# Tuning a three-helix minibinder against a Maritalea repeat protein

The target is a tetratricopeptide repeat protein from Maritalea, or possibly one domain of it.

Target sequence: MKFIEKFNSSIRHLNKTDAFAFVDACAEQGDFPPERLGVYRFYVANRFDDYELARQIEQEYHKTYPDQFRRRYLSGGVAIALGNYVEAENHFLKLINYEEETGKFFSIDNALLFLAYIYKIRGDHELVKSTIGRIGDKTVSTWGTGDIPDLSLRDIAEYD

The binder is a 76-residue minibinder with three helices.

Starting sequence: MDEKVLQKGINQLKLYIRVYKQMKASGKASEDILEQMIKIINAVEKAINSNDEEELEQTMVDTTKEFVEILEDYDK

The two are predicted to dock like this:
């Protein structure tokens, strides 16, 4: 069984203190590679709505692994939850640039949806329109984490 | 079940299927990675068919974590 499956089933019944203790104990036992510790601590922080801690964990992760851009989707979502829209925009732009430069298989549509949301809050209607225009998959919506905003293309498109 | 939650689950299922097809077509995904993608696809499909909103929401959260790990392993 992969550790993530054990993690998912175990933390459902733990409070915040015990969830962090569980992760730390598993790390000491060698249950996952050392580079994964920050990942599981992020998931605990996010589960208990500790977005400032989640942000700090992701900030340190990006210092350590500067070429791991896919997590910027999660980091951007945490920044939105904190109301840090400039920081969120930066995360999504870096992710989009990475996907466009590398030609990876991922559609950038979910990150574009978050950008359109940020631009709508800013009141920049021209950027909203141009950003929505770049979205190819008309069924796109954000995929779930904690209190990260639940968005769809329909919700953004009905702004005007 | 709340229609908005159901639609999110369907969109998440569509995403996993699209990524699975891309990984398979690339020729670069191991059988283990492809099997893990099939597992999260089946989990979300089962949760959608359960008509249990809380089960679907929890499954979406759990498979998101698994999906991120799959992607990190694939990118290595």
């Amino acid at each position: 069984m992969k550790f993530i499956e054990k993690f998912n089933s175990s933390i459902r019944h733990l409070n915040k203190t015990d969830a962090f203790a569980f992760v730390d104990a598993c790390a000491e036992q060698g249950d996952f590679p050392p580079e994964r510790l920050g990942v599981y601590r992020f998931y605990v922080a996010n589960r208990f709505d500790d977005y400032e801690l989640a942000r700090q964990i992701e900030q340190e992760y990006h210092k350590t692994y500067p070429d791991q851009f896919r997590r910027r989707y999660l980091s951007g979502g945490v920044a939105i939850a904190l109301g840090n829209y400039v920081e969120a925009e930066n995360h999504f732009l870096k992710l989009i640039n990475y996907e466009e430069e590398t030609g990876k298989f991922f559609s950038i549509d979910n990150a574009l949806l978050f950008l359109a949301y940020i631009y709508k809050i800013r009141g920049d209607h021209e950027l909203v329109k141009s950003t929505i225009g770049r979205i190819g998959d008309k069924t796109v919506s954000t995929w779930g984490t904690g209190d990260i905003p639940d968005l769809s293309l329909r919700d953004i498109a009905e702004y005007d | 079940m709340d229609e908005k939650v159901l639609q999110k689950g369907i969109n998440q299922l569509k995403l996993y299927i699209r990524v699975y097809k891309q990984m398979k077509a690339s020729g670069k995904a191991s059988e283990d990675i492809l099997e893990q993608m099939i597992k999260i696809i089946n989990a979300v499909e089962k949760a959608i068919n359960s008509n249990d909103e809380e089960e679907l929401e929890q499954t979406m959260v759990d498979t998101t974590k698994e999906f991120v790990e799959i992607l990190e392993d694939y990118d290595k």

The site spans helices and loops. The target's helices present charged residues such as E5, R12, R36 and R70 alongside several tyrosines, while its loops supply the aromatic F105, F106 and W143. The starting design meets them mainly with helices 1 and 3.

All structures and binding effects here are computed predictions, not experimental findings. Each variant is compared with the baseline, the best design so far.

## 1. V61T

Binder V61, on helix 3, only grazes target G144. What V61T does to predicted binding is reduce it sharply, so the baseline stays.

The variant has no reliable pose. Threonine is about the size of valine but trades a methyl for a hydroxyl, so this spot may need to be nonpolar. The one faint contact does not explain so large a loss.

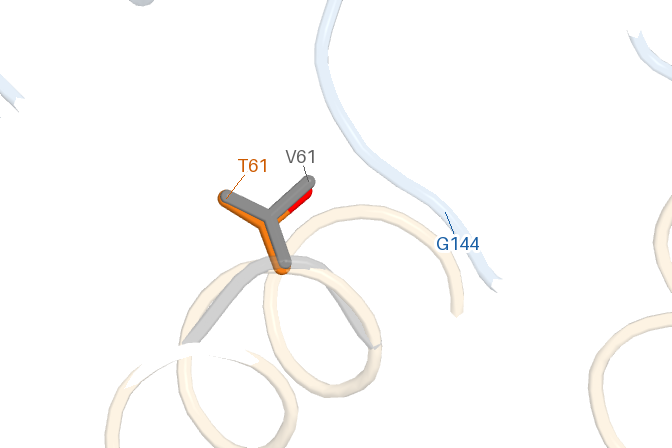
V61T overlaid on the baseline pose near target G144, with the old side chain in gray, the new one in orange and target residues in blue. Here and below, any dashes link polar atoms that lie close in one sampled model; the description keeps to bonds found in a majority of the models.

## 2. K8F, D62E, K65Y

On helix 1, binder K8 forms a salt bridge with target D150. On helix 3, D62 contacts target N8 and pairs with R12, while K65 lies against I4 and Y43 and hydrogen bonds to N8. The model says these substitutions greatly strengthen the interface, and all three enter the baseline.

The pose shifts. F8 rests on target W143 and L151, Y65 settles among V39, F42, Y43 and L74, and E62 keeps the R12 salt bridge. Aromatic rings probably suit these hydrophobic patches better than lysines, enough to offset losses such as binder R18's salt bridge to target D137. No substitution can be credited individually.

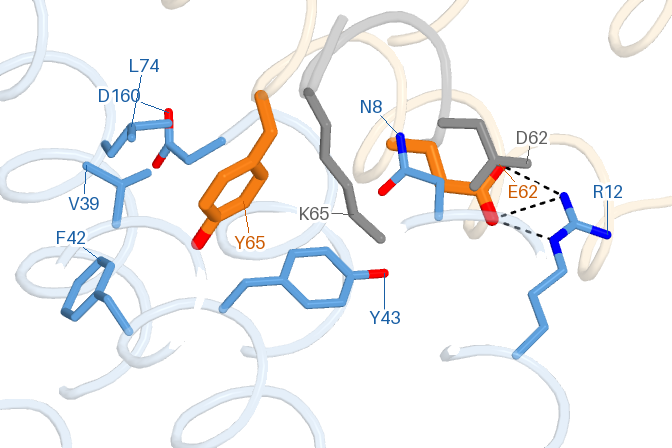
K65Y and D62E with target N8, R12, V39, F42, Y43 and L74.

## 3. N11L

Binder N11, on helix 1, sits against target S141. It would seem that N11L leaves predicted affinity much lower, and it is dropped.

L11 touches target L113 in a shifted pose, and binder F8 loses both W143 and L151. A small polar side chain may help hold helix 1 beside the serine-bearing loop, whereas leucine favors a different partner.

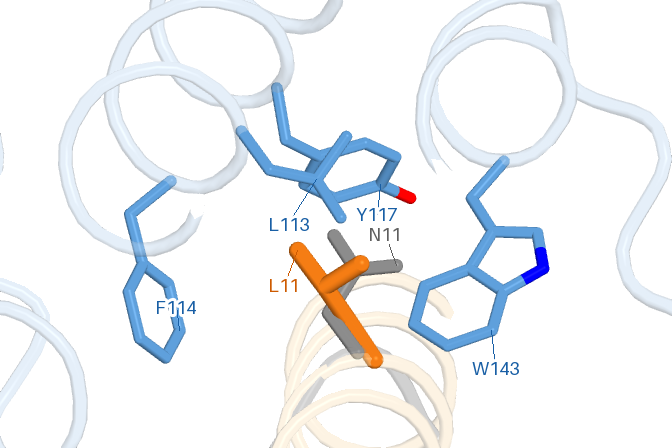
N11L, with the old binder overlaid on the new pose, near target L113, F114, Y117 and W143.

## 4. E57A, Q58M, D75M

All three sit on helix 3. Binder E57 has no lasting contact, Q58 leans on target R12, and D75 pairs with R70 and K104 and hydrogen bonds to Y98. Predicted binding after these substitutions is far worse than the baseline's, so none is kept.

A57 and M75 find no stable partner, and M58 just brushes target R12 and R47. The binder shifts, losing contacts with W143 and F106. Removing an acid from between two positive side chains is a plausible cause.

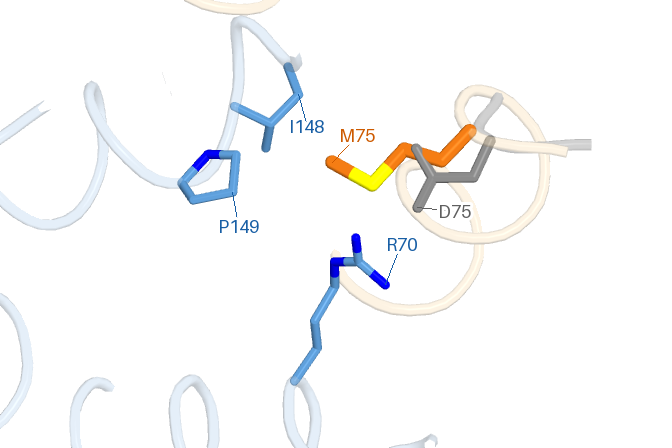
D75M, with the old binder overlaid on the new pose, near target R70, I148 and P149.

## 5. F8Y, E66R, E69R

Binder F8 rests on target W143 and L151. On helix 3, E66 and E69 both touch target I4. E66 also hydrogen bonds to N8 and sits near the like-charged E5, while E69 bonds with R36 and Y40. The predicted effect is a steep fall in binding, and the baseline holds.

No dependable pose emerges. Arginine at 69 would face target R36, and that repulsion may outweigh any benefit of a positive charge near E5. The added hydroxyl at 8 cannot be judged separately.

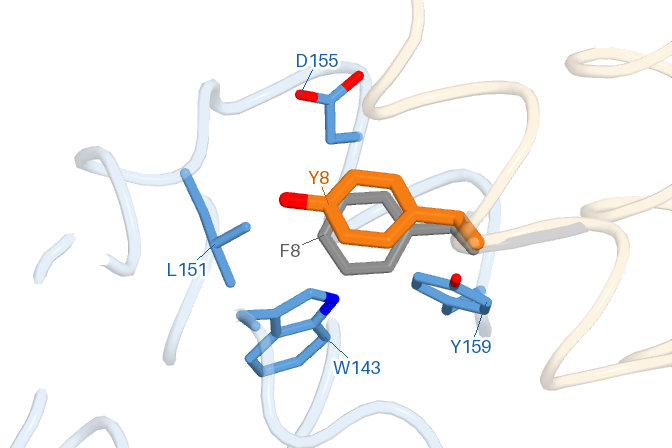
F8Y overlaid on the baseline pose near target W143, L151, D155 and Y159.

## 6. N11E, Q22W, D75Y

On helix 1, binder N11 touches target S141 and Q22 touches F106, while D75 on helix 3 holds R70, K104 and Y98. The model says this trio badly weakens the interface, so it is discarded.

The binder docks differently, with E11 on target Y117 and I121, W22 on W143, and Y75 on R70 and S107. These contacts apparently fail to replace the original ones, including the two salt bridges that tyrosine cannot make.

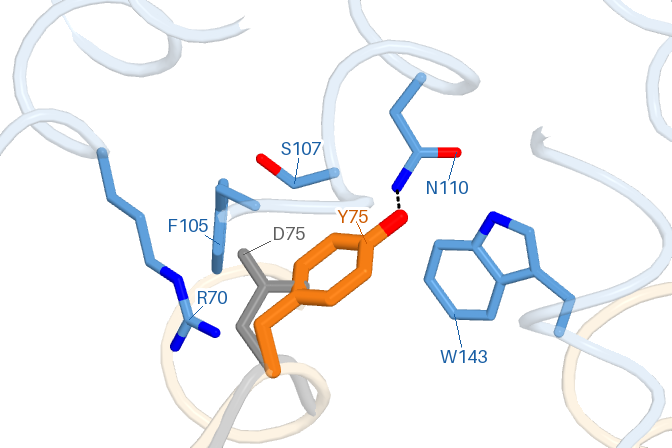
D75Y, with the old binder overlaid on the new pose, near target R70, F105, S107, N110 and W143.

## 7. K39Y, E54F, E57F

Binder K39, on helix 2, pairs with target E5. E54 and E57, on helix 3, have no regular partners. Predicted affinity appears to end up far lower, leaving the baseline unchanged.

The model cannot place this variant with confidence. It gives up a salt bridge and adds three bulky rings, either of which could matter.

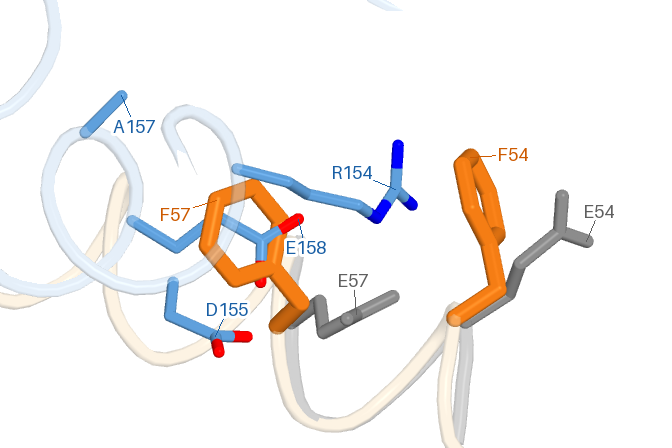
E57F and E54F overlaid on the baseline pose near target R154, D155, A157 and E158.

## 8. E69K

Binder E69 touches target I4, pairs with R36 and hydrogen bonds to Y40. Computed binding after E69K is much worse than the baseline's, so the glutamate stays.

This substitution alone is enough to leave no reliable pose. Lysine probably turns attraction to target R36 into repulsion, which also fits the E69R result in variant 5.

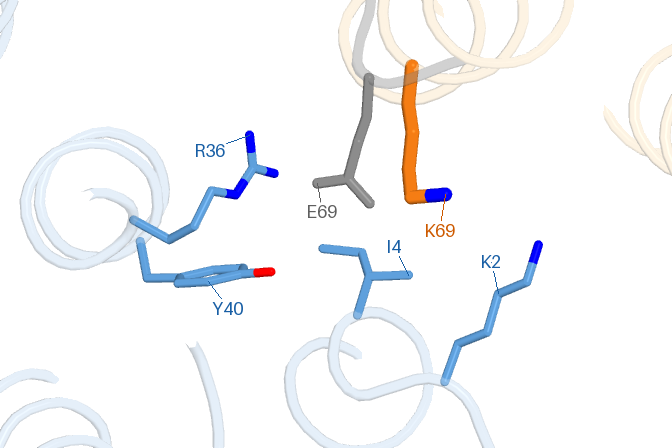
E69K with target K2, I4, R36 and Y40.

## 9. E57A, Q58M, D75E

Binder E57 has no steady partner, Q58 touches target R12, and D75 bonds with R70, K104 and Y98. What this variant does to predicted binding is reduce it, and it is not adopted.

In a shifted pose, A57 remains free and M58 meets target R47. E75 keeps the R70 salt bridge, but merely touches K104 and loses Y98. Variant 4 differs only at 75 and falls further, which suggests that an acid suits this spot better than methionine. The remaining loss could come from any of the three substitutions.

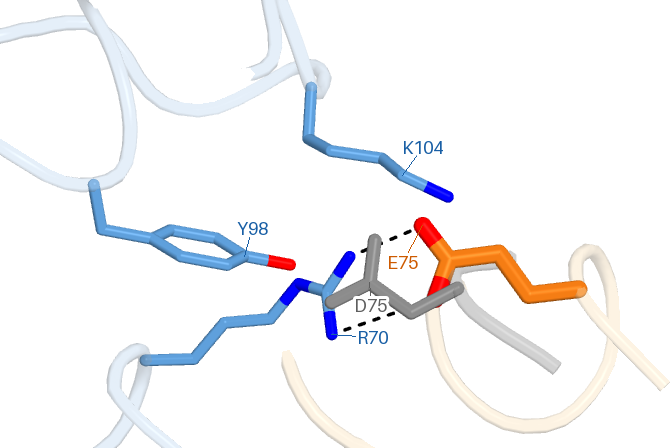
D75E with target R70, Y98 and K104.

## 10. E69D, L71F, E72N

Along helix 3, binder E69 bonds with target R36 and Y40, L71 rests on R70 and F106, and E72 pairs with R36 and R71. The model predicts a much weaker interface, so the baseline stands.

D69 still pairs with target R36 and now hydrogen bonds to Y43. F71 keeps the leucine's partners, and N72 only skims Q68. The pose shifts and binder V68 loses target R70. Keeping the charge at 69 does not rescue this combination, but the contacts single out no culprit.

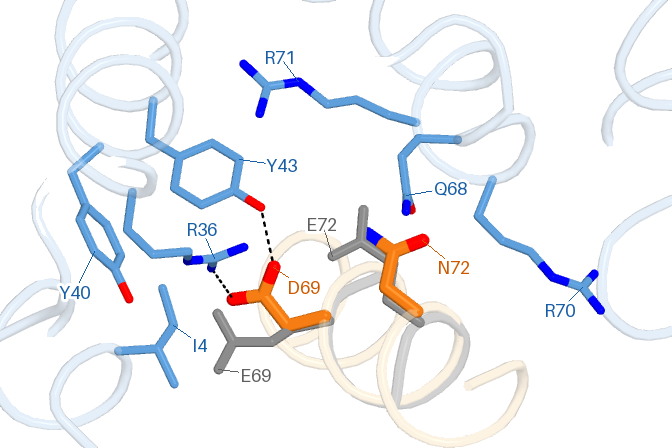
E69D and E72N with target I4, R36, Y40, Y43, Q68, R70 and R71.

## 11. L15F, E69K, L71Q

Binder L15, on helix 1, lightly touches target F106 and N110. E69 pairs with R36, and L71 lies on R70 and F106. It would seem that these substitutions leave predicted affinity far lower, and none is carried forward.

The pose is unresolved. E69K does this by itself, so we learn little about F15 or Q71.

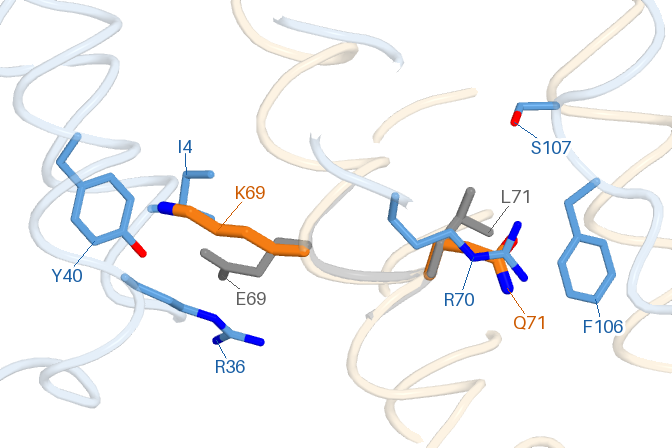
L71Q and E69K overlaid on the baseline pose near target I4, R36, Y40, R70, F106 and S107.

## 12. N11L, Y65I, E72H

Binder N11 touches target S141, Y65 sits among V39, F42, Y43 and L74, and E72 pairs with R36 and R71. Modelled binding is far poorer than the baseline's, and the variant is set aside.

There is no trustworthy pose to inspect. Isoleucine may underfill the tyrosine's patch, but N11L is already costly alone and could account for the result.

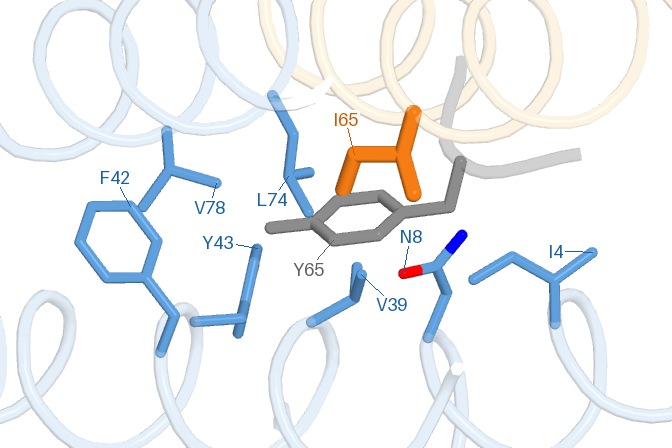
Y65I with target I4, N8, V39, F42, Y43, L74 and V78.

## 13. E57T

Binder E57, on helix 3, makes no sustained contact with the target. What E57T does to predicted binding is improve it, and T57 joins the baseline.

T57 rests against target W143. Elsewhere, binder F8 gains target S152, and V61 and Y65 gain R47, although Y65 loses F42 and D73 loses its salt bridge to R36. Threonine's short branched side chain probably fits against the tryptophan, a contact that alanine does not make in variants 4 and 9.

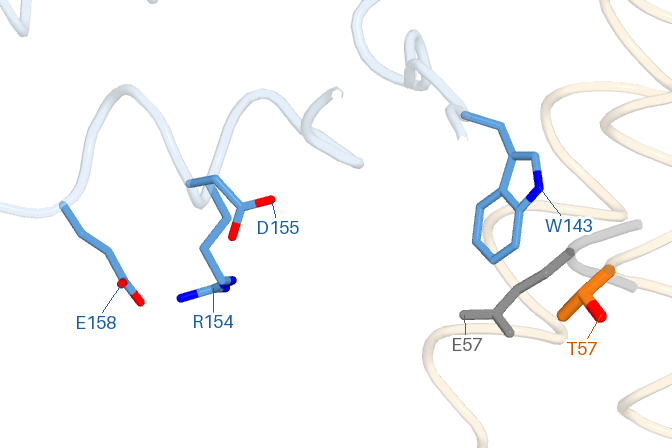
E57T with target W143, R154, D155 and E158.

## 14. M60F, E66K, E72R

On helix 3, binder M60 lies on target W143, and E66 contacts I4 and N8. E72 pairs with R36, hydrogen bonds to Y61 and touches R70 and R71. The model says these substitutions severely weaken the interface, so the baseline is retained.

No convincing pose appears. Arginine at 72 would sit among three target arginines, making repulsion a likely factor, though F60 and K66 may contribute.

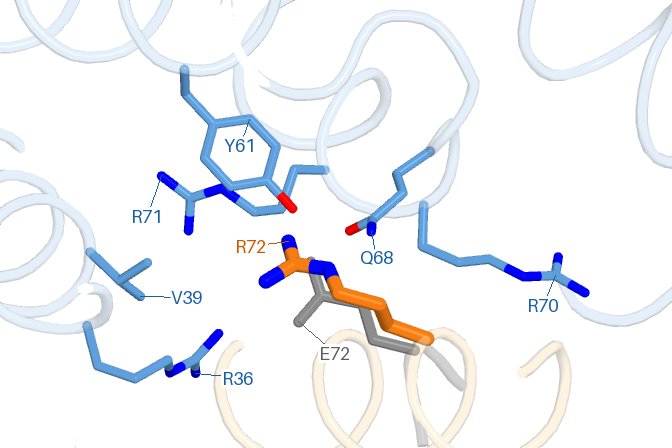
E72R overlaid on the baseline pose near target R36, V39, Y61, Q68, R70 and R71.

## 15. E72V

Binder E72 bonds with target R36 and Y61 and lies against R70 and R71. E72V seems to leave predicted affinity about where it was, and the baseline keeps its glutamate.

V72 nestles against target Q68, R70 and R71, while binder Y65 gains I4, F7 and a hydrogen bond to the R47 backbone. This packing may compensate for the lost salt bridge. The acid is therefore dispensable here, and its removal alone is unlikely to explain variants 10, 12 and 14.

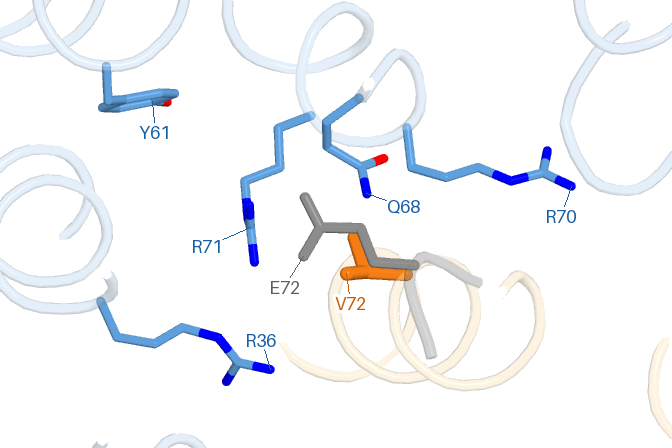
E72V with target R36, Y61, Q68, R70 and R71.

## 16. Q22W, M23N, Y74Q

Binder Q22 and M23, on helix 1, both touch target F106, and Y74 on helix 3 lies against K104 and F106. Predicted binding after these substitutions is far worse than the baseline's, and they are not kept.

N23 and Q74 lose steady contact, while W22 moves to the target loop from W143 to G146. As the pose shifts, binder K4 loses its salt bridge to target D155. Stripping the packing around F106 probably hurts, and W22 may draw the binder out of place, since it also lands on W143 in variant 6.

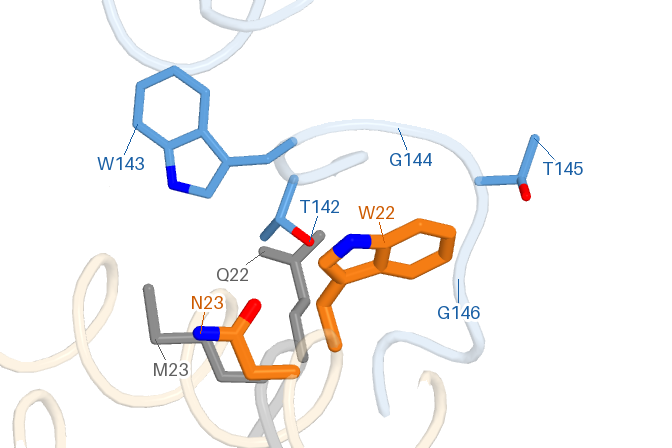
Q22W and M23N, with the old binder overlaid on the new pose, near target T142, W143, G144, T145 and G146.

## What this target wants from a binder

The best design is variant 13, which carries K8F, E57T, D62E and K65Y. Its modelled interface is confident, and its predicted binding is far better than the starting design's.

Final sequence: MDEKVLQFGINQLKLYIRVYKQMKASGKASEDILEQMIKIINAVEKAINSNDEEELTQTMVETTYEFVEILEDYDK

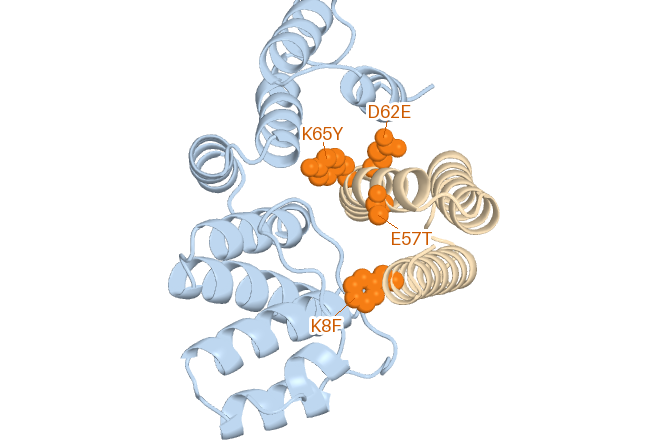
The final complex, with the target in pale blue, the binder in pale orange and side chains that differ from the start as orange spheres.

The predictions favor covering the target's hydrophobic patches. Binder F8, T57 and M60 surround target W143, and Y65 lies on Y43, R47 and L74. Binder V19, Q22, M23, L71 and Y74 enclose target F106. Aromatics at 8 and 65 are supported as a set with E62, while threonine at 57 helps on its own.

They also favor acids facing the target's positive residues: binder E62 at R12, E69 at R36, and D75 at R70 and K104. Position 72 accepts valine as well as glutamate. Binder position 11 does best with asparagine, which hydrogen bonds to target T139 and S141, and position 61 prefers valine to threonine.

The clearest things to avoid are a positive charge at binder position 69, leucine at 11 and threonine at 61. With less certainty, the predictions also discourage tryptophan at 22, arginine at 72, removing the acid at 75 and thinning the packing around target F106.